# Side-chain swaps in a nanobody against a DUF3006 domain-containing protein

The target, a DUF3006 domain-containing protein from Bacillota: MRYIVDRQENGQFLLLGENGDRLLLSPDQINGRAHEGAVVDRSEDGVFTVNLEAEHTLRQEAKDTLQRLFQRSKDS

The starting nanobody (residues numbered sequentially, without an antibody scheme): QVQLVESGGGLVRTGGSLRLSCAASGSGVSDHPRKWYRQAPGLQREWIATISRLGIVFYASSVEGRFTGSRENEETVYLYLNNLEPEDTAVYYCEVFDMSREVDYWGQGTQVTVSS

This is the structural model for those sequences.
């Protein structure tokens, strides 16, 4: 299960799940150094781990999606 | 104080497209993640998309590939509905979560009706 870190407030991270869930986790509940925009993977055993390579991939995919929407608007 | 306003719903034929918008006003929540839900008559409200502050989007499997979410700015997000089918007929709701108060805010919804 994959989450993205939306923000940190009051010592907690807000995580947005790819299944539509949200979670509030403290830093000690996450393996690795989480930050705003990080990807955090939850294992089958419920362990949350930062995935820096997935973060890069998701940022690139979001950029590409915006460019495609912009291009479709111009072509329509 | 926090207001969410959905718009862009309407009647379209099968295969048609719509763009829904959700505008948020009120301090402290405009840059928070936005979610889209829908509810057909007699069914439970269904999560369909989450749009993060940074514009990253997750989709429910039922709409992935047909719907596209985007963030225009802090206040406004869009949901592009393509290749609509009659089963997409529902009221579409926008939601924001205020993390500091731990409270959800919902818009009033916008009706989408897809005819055969």
């Amino acid at each position: 299960m994959r989450y993205i870190v939306d923000r940190q407030e009051n010592g907690q991270f807000l995580l947005l799940g790819e299944n539509g869930d949200r979670l509030l986790l403290s830093p000690d509940q996450i393996n690795g150094r989480a930050h705003e925009g990080a990807v955090v993977d939850r294992s089958e055993d419920g362990v949350f781990t930062v995935n820096l390579e997935a973060e890069h991939t998701l940022r690139q995919e979001a950029k590409d999606t915006l460019q495609r929407l912009f291009q479709r608007s111009k072509d329509s | 104080q926090v207001q969410l306003v959905e718009s862009g719903g309407g009647l379209v034929r099968t295969g048609g497209s719509l763009r829904l918008s959700c505008a948020a006003s009120g301090s402290g929540v405009s840059d928070h993640p936005r979610k889209w839900y829908r509810q057909a008559p007699g069914l439970q409200r269904e999560w369909i998309a989450t749009i993060s502050r940074l514009g990253i989007v997750f989709y429910a499997s039922s709409v992935e590939g047909r719907f596209t979410g985007s963030r225009e700015n802090e206040e406004t997000v869009y949901l592009y509905l393509n290749n609509l089918e009659p089963e997409d007929t529902a009221v579409y709701y926008c939601e924001v979560f205020d993390m500091s108060r731990e409270v959800d805010y919902w818009g009033q919804g916008t009706q989408v009706t897809v005819s055969s």

All structures and outcomes here are computational predictions, not measurements.

## p.Leu54Gln/p.Phe58Gln

In the binder's CDR2, Leu54 grazes target Gly37, while Phe58 lies against target Ile4, Leu16, Gly17 and Glu18. Swapping both for glutamine yields a binder predicted to grip far less firmly than the starting design, our baseline. Gln54 meets Gly37, and Gln58 keeps Ile4 and hydrogen-bonds to the Leu16 backbone. That bond may be poor compensation for a broad aromatic surface, though either swap could be responsible.

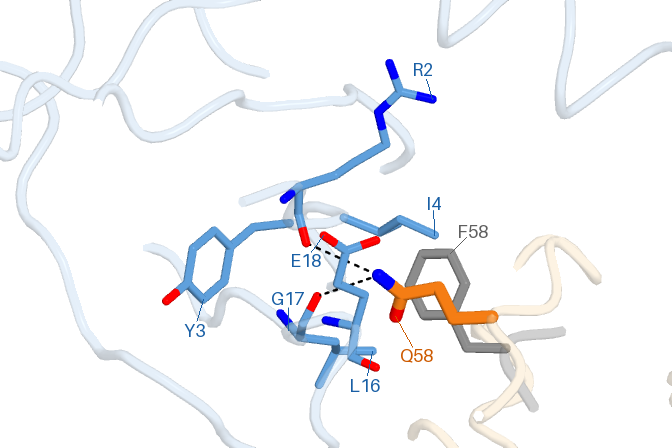
p.Phe58Gln near target Ile4, Leu16, Gly17 and Glu18, with the old side chain gray, the new one orange and target residues blue. Only one of the repeated predictions is pictured each time, with dashes for its possible hydrogen bonds; the description keeps to bonds found in a majority of the models.

## p.Gly55Arg

Binder Gly55, in CDR2, makes no lasting target contact. Relative to the baseline, arginine leaves the predicted association essentially unaltered. It finds no steady partner either, and is not kept.

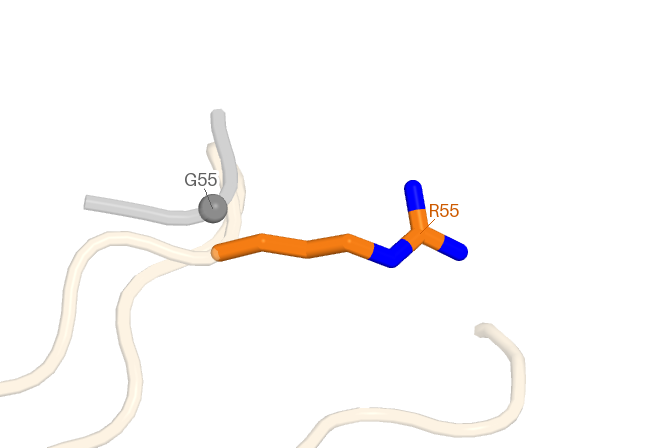
p.Gly55Arg, with no target residue near enough to draw.

## p.Arg53Ile/p.Gly55Leu

Binder Arg53, in CDR2, hydrogen-bonds with target Asp6 and forms a salt bridge with Glu36; Gly55 has no partner. Predicted binding deteriorates sharply versus the baseline. Ile53 keeps a backbone bond to Asp6 but cannot pair with Glu36, and binder Asp31 loses its salt bridge to target Arg7. Since Leu55 engages nothing, removing the arginine is the likelier cause.

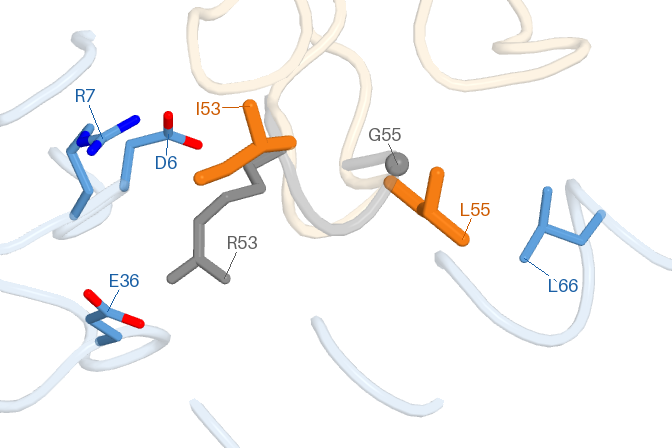
p.Arg53Ile/p.Gly55Leu with target Asp6, Arg7, Glu36 and Leu66.

## p.Gly55Ala/p.Phe58Leu

This mutant changes the binder's unpartnered Gly55 and the Phe58 ring over target Ile4 and Leu16 through Glu18. Per the model, it probably lowers affinity. Ala55 only brushes target Ala62, while Leu58 reaches Arg2 but gives up Leu16 and Gly17. Being hydrophobic may not suffice at 58; a flat ring seems to fit better.

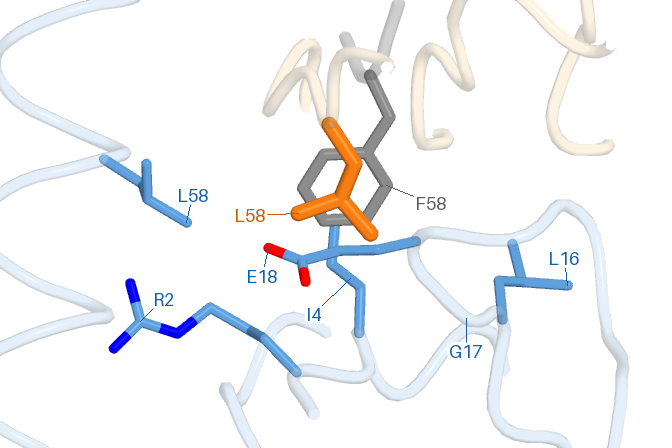
p.Phe58Leu with target Arg2, Ile4, Leu16, Gly17 and Glu18.

## p.His32Tyr

Binder His32, in CDR1, rests against target Arg7. With tyrosine, predicted binding moves in neither direction. Tyr32 keeps Arg7 and adds a hydrogen bond to target Glu9, which may merely replace bonds to water. The baseline stands.

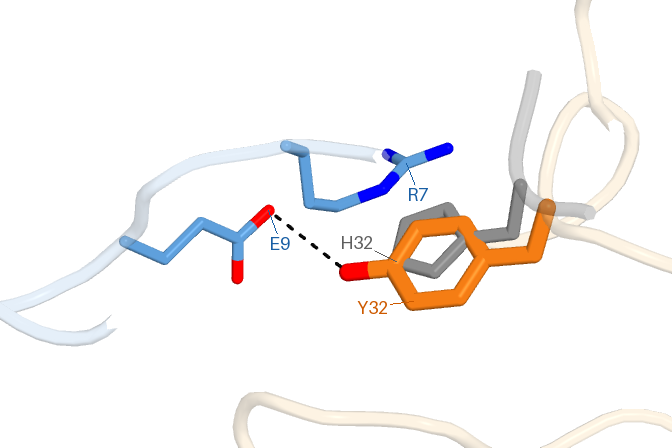
p.His32Tyr beside target Arg7 and Glu9.

## p.Leu54Phe

Binder Leu54 makes only glancing contact with target Gly37. With phenylalanine, predicted affinity rises. The ring spreads over target Ile4, Asp6, Glu36 and Gly37, apparently covering surface that leucine leaves open, and binder Arg53 gains a salt bridge to Asp6. This mutant becomes the baseline.

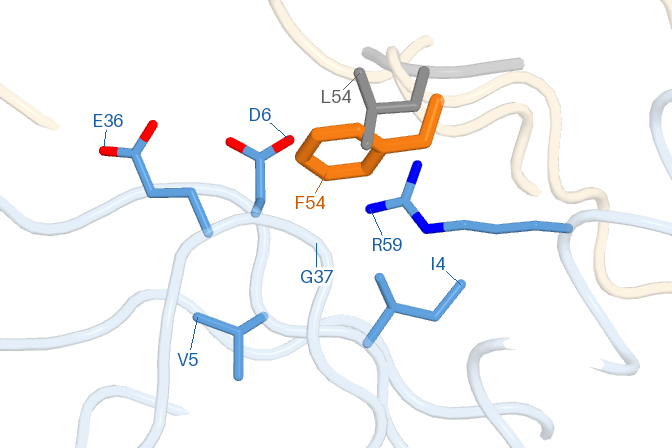
p.Leu54Phe among target Ile4, Asp6, Glu36 and Gly37.

## p.His32Ser/p.Phe54Asn

Binder His32 leans on target Arg7, and Phe54 covers Ile4, Asp6, Glu36 and Gly37. The swaps yield a binder expected to grip far less firmly than the baseline. Ser32 hydrogen-bonds to Arg7, but Asn54 merely skims target Gly37 and Ala62, and the salt bridge from binder Arg53 to Asp6 disappears. Losing the ring probably accounts for much of the drop.

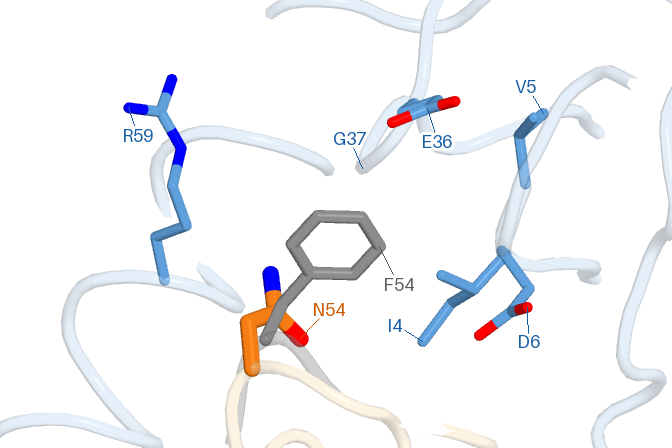
p.Phe54Asn with target Ile4, Asp6, Glu36 and Gly37.

## p.Phe54Tyr/p.Phe97Tyr

Binder Phe54 sits on the patch around target Gly37, and Phe97, in CDR3, touches target Leu14 and Arg22. Relative to the baseline, adding both hydroxyls leaves the modelled association about the same. Tyr54 reaches target Arg59 and hydrogen-bonds to the Asp6 and Gly37 backbones, but Tyr97 leaves Leu14 and binder Arg53 loses its Asp6 salt bridge. Gains and losses may cancel, and neither swap is retained.

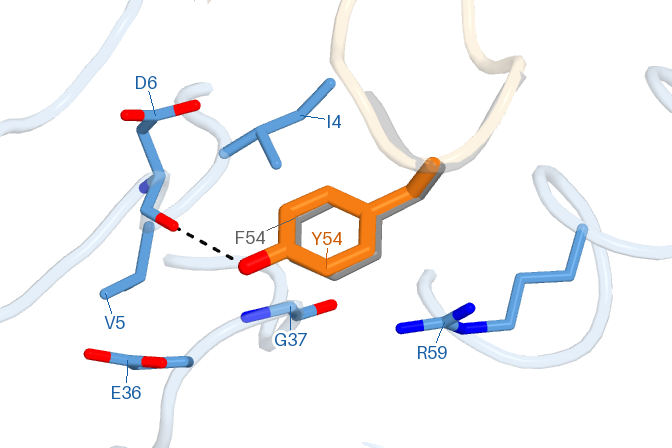
p.Phe54Tyr with target Asp6, Glu36, Gly37 and Arg59.

## p.His32Gly

This swap removes the binder side chain lying against target Arg7. Predicted binding holds steady versus the baseline, which stays in place. Gly32 scarcely reaches Arg7, suggesting that the histidine contributes little net benefit.

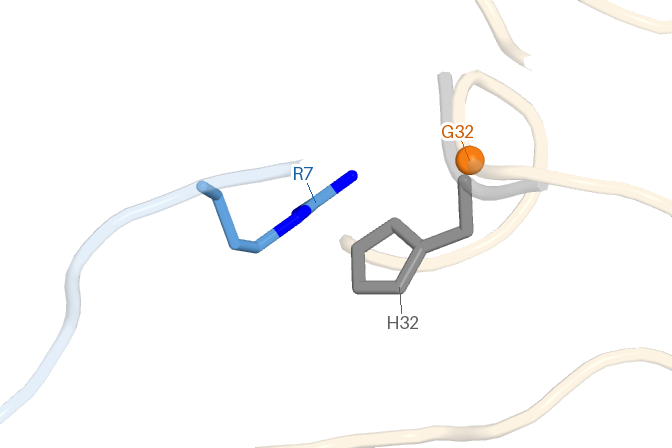
p.His32Gly beside target Arg7.

## p.His32Trp/p.Ser52Trp

Binder His32 contacts target Arg7, while Ser52, in CDR2, lightly touches target Ile4 and Leu16. Per the model, two tryptophans probably lower affinity greatly. Trp32 stays on Arg7, and Trp52 contacts Ile4, Leu16 and Gly37 and hydrogen-bonds to Asp6. However, binder Phe54 loses Ile4 and Asp6, and binder Asp31 loses its Arg7 salt bridge. The added bulk may disturb its neighbours.

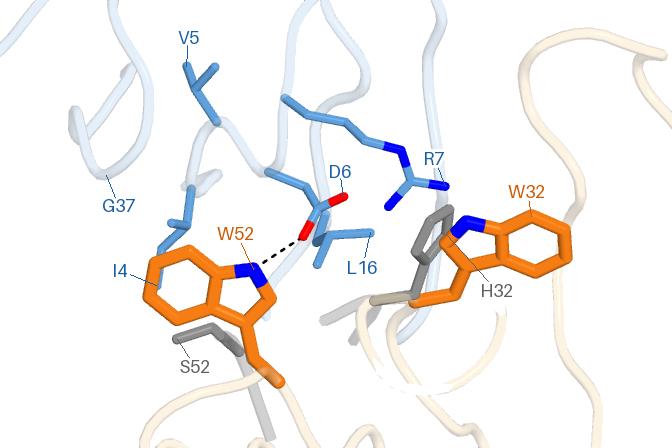
p.His32Trp/p.Ser52Trp with target Ile4, Asp6, Arg7, Leu16 and Gly37.

## p.Lys35Arg/p.Phe97His

Binder Lys35, in CDR1, hydrogen-bonds to the backbone of target Gly20, close to the like-charged Arg22; Phe97 touches Leu14 and Arg22. The predicted effect on binding is roughly nil, so the baseline remains. Arg35 reproduces the lysine's interactions, and His97 trades Leu14 for a hydrogen bond to Arg22, plausibly an even exchange.

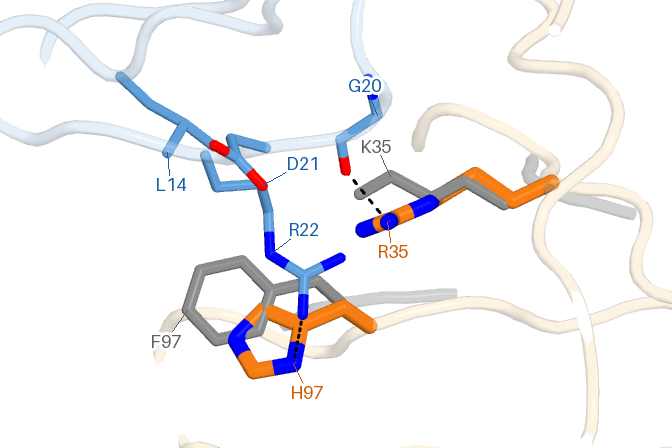
p.Lys35Arg/p.Phe97His with target Leu14, Gly20 and Arg22.

## p.Pro33Ser/p.Phe97Tyr

Binder Pro33, in CDR1, sits against target Asp6 and Leu16, and Phe97 against Leu14 and Arg22. With these swaps, computed affinity rises. Ser33 offers the Asp6 carboxylate a hydrogen bond that proline cannot, while Tyr97 keeps both of its position's contacts. The new bond is a plausible reason, although binder Arg53 loses its Asp6 salt bridge and neither swap is tested alone. Both enter the baseline.

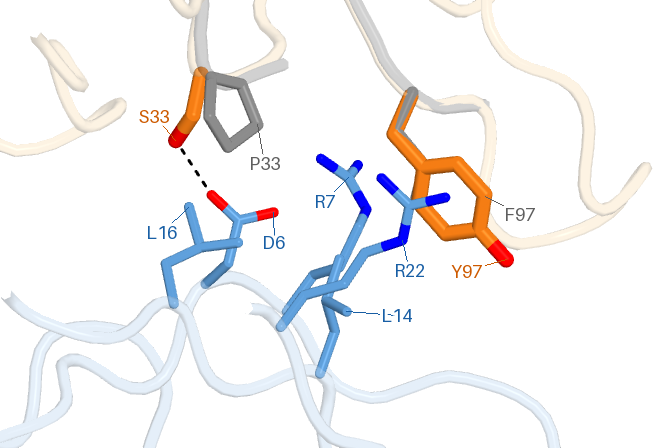
p.Pro33Ser/p.Phe97Tyr with target Asp6, Leu14, Leu16 and Arg22.

## p.His32Gly/p.Ser52Gly

In this baseline, binder His32 rests on and hydrogen-bonds to target Arg7, and Ser52 touches target Ile4. Two glycines yield a binder predicted to grip more firmly, and both are carried forward. The glycines hardly touch the target, and binder Phe54 leaves Ile4 and Asp6. Yet binder Val29 now reaches Arg7, the Ser33 backbone bonds to Asp6, and Phe58 gains target Arg2. The loops may settle better with less bulk. Because p.His32Gly was neutral in an earlier background, the gain may need Gly52, Ser33 or both.

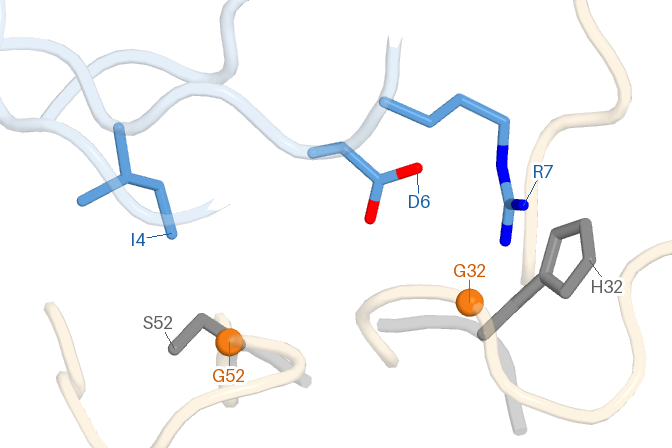
p.His32Gly/p.Ser52Gly with target Ile4, Asp6 and Arg7.

## p.Phe54Leu/p.Tyr97Phe

Binder Phe54 now lies on target Glu36, Gly37 and Arg59, and Tyr97 on Leu14 and Arg22. Relative to the baseline, restoring the original residues weakens the predicted association. Phe97 keeps both partners, whereas Leu54 loses Glu36. This fits the earlier preference for a ring at 54, though the missing hydroxyl at 97 could also matter.

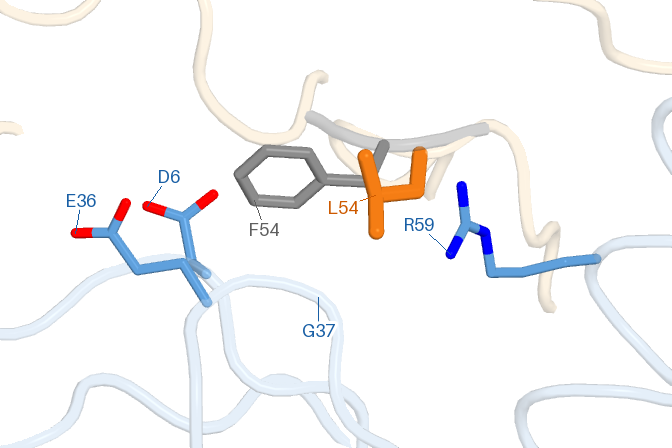
p.Phe54Leu with target Glu36, Gly37 and Arg59.

## p.Gly32Lys

Binder Gly32 just brushes target Asp6 and Arg7. With lysine, modelled binding deteriorates versus the baseline. Lys32 puts a positive charge against Arg7, and binder Val29 and Met99 both lose contact with that arginine. Repulsion and crowding are plausible causes.

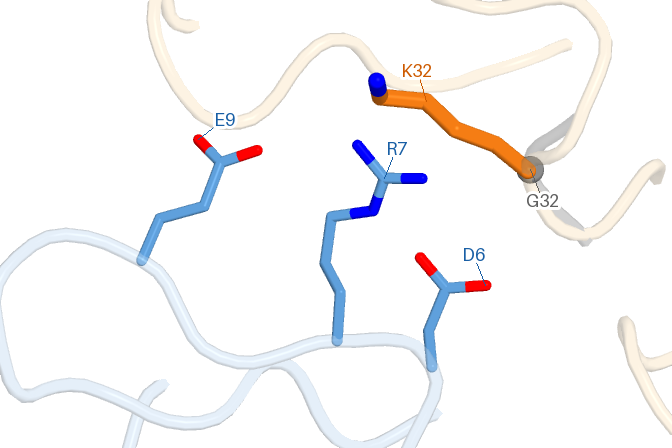
p.Gly32Lys with target Asp6, Arg7 and Glu9.

## p.Gly32Arg/p.Arg53Asn

Binder Gly32 leaves room beside target Arg7, while Arg53 contacts Asp6 and Arg7 and pairs with Glu36. Per the model, this mutant probably lowers affinity. Arg32 gains a salt bridge to target Glu9 but brings like charge to Arg7, which binder Val29 no longer touches. Asn53 keeps only the bond to the Asp6 backbone. Both swaps resemble earlier unfavorable ones, so both may contribute.

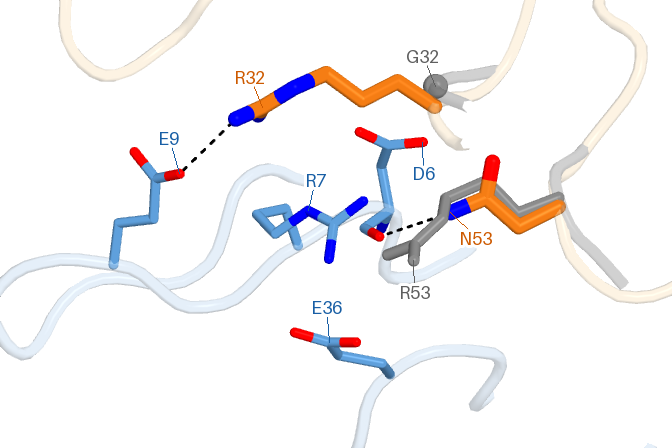
p.Gly32Arg/p.Arg53Asn with target Asp6, Arg7, Glu9 and Glu36.

## p.Asp31Gly/p.Phe58Met

Binder Asp31, in CDR1, forms a salt bridge with target Arg7, and Phe58 spans target Arg2, Tyr3, Ile4, Gly17 and Glu18. For this pair, the direction of predicted binding is downward. Gly31 cannot pair with Arg7, and Met58 retains only Ile4 and Gly17. Either the lost charge pair or the reduced coverage could explain the decline.

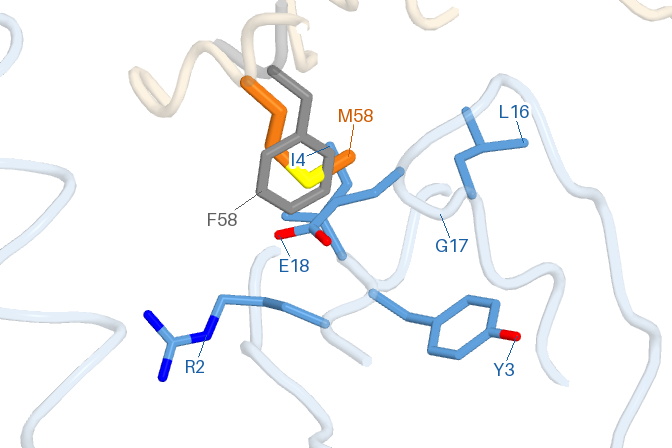
p.Phe58Met with target Arg2, Tyr3, Ile4, Gly17 and Glu18.

## p.Gly32His/p.Phe54Leu

Binder Gly32 skims target Asp6 and Arg7, and Phe54 covers Glu36, Gly37 and Arg59. With both reverted, expected affinity falls. His32 hydrogen-bonds to Arg7, but binder Val29 and Asp31 lose their interactions with it, and Leu54 again gives up Glu36. Changes in both loops may share the cost.

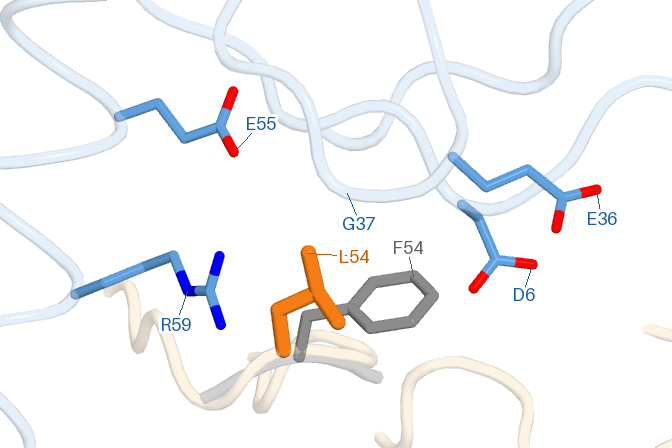
p.Phe54Leu with target Glu36, Gly37 and Arg59.

## What this target wants from a binder

The best design carries p.His32Gly/p.Pro33Ser/p.Ser52Gly/p.Leu54Phe/p.Phe97Tyr. It has a confidently modelled interface and is predicted to bind far better than the starting nanobody.

Its sequence: QVQLVESGGGLVRTGGSLRLSCAASGSGVSDGSRKWYRQAPGLQREWIATIGRFGIVFYASSVEGRFTGSRENEETVYLYLNNLEPEDTAVYYCEVYDMSREVDYWGQGTQVTVSS

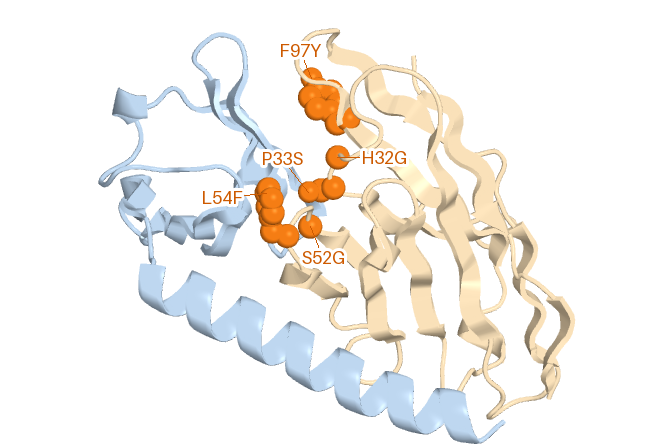
The final complex, with the target pale blue, the binder pale orange and side chains that differ from the start as orange spheres.

The predictions favor aromatic rings at binder positions 54 and 58, the first covering target Glu36, Gly37 and Arg59, the second the surface around Ile4 and Gly17. Only the benefit at 54 is isolated by a single swap, but every mutant replacing either ring with a nonaromatic residue fares worse.

Around target Asp6, Arg7 and Glu36, they favor complementary polar groups: binder Ser33 bonding to Asp6, Asp31 pairing with Arg7, and Arg53 with Glu36. Glycines at binder positions 32 and 52 appear to leave room for this arrangement.

Across target Leu14 and Arg22, the binder presents a ring at 97, with tyrosine preferred only in combination, while position 35 bonds to the Gly20 backbone through lysine or arginine. Binder Glu95 and Asp104 pair with Arg22, and Trp47 and Met99 add packing, but these four are never varied, so their importance is untested.

The predictions argue against positive charge at binder position 32, paired bulky residues at 32 and 52, and giving up the charges at 31 or 53. Position 55 offers little to gain, and an extra hydrogen bond is no guarantee of improvement, especially when established contacts are lost with it.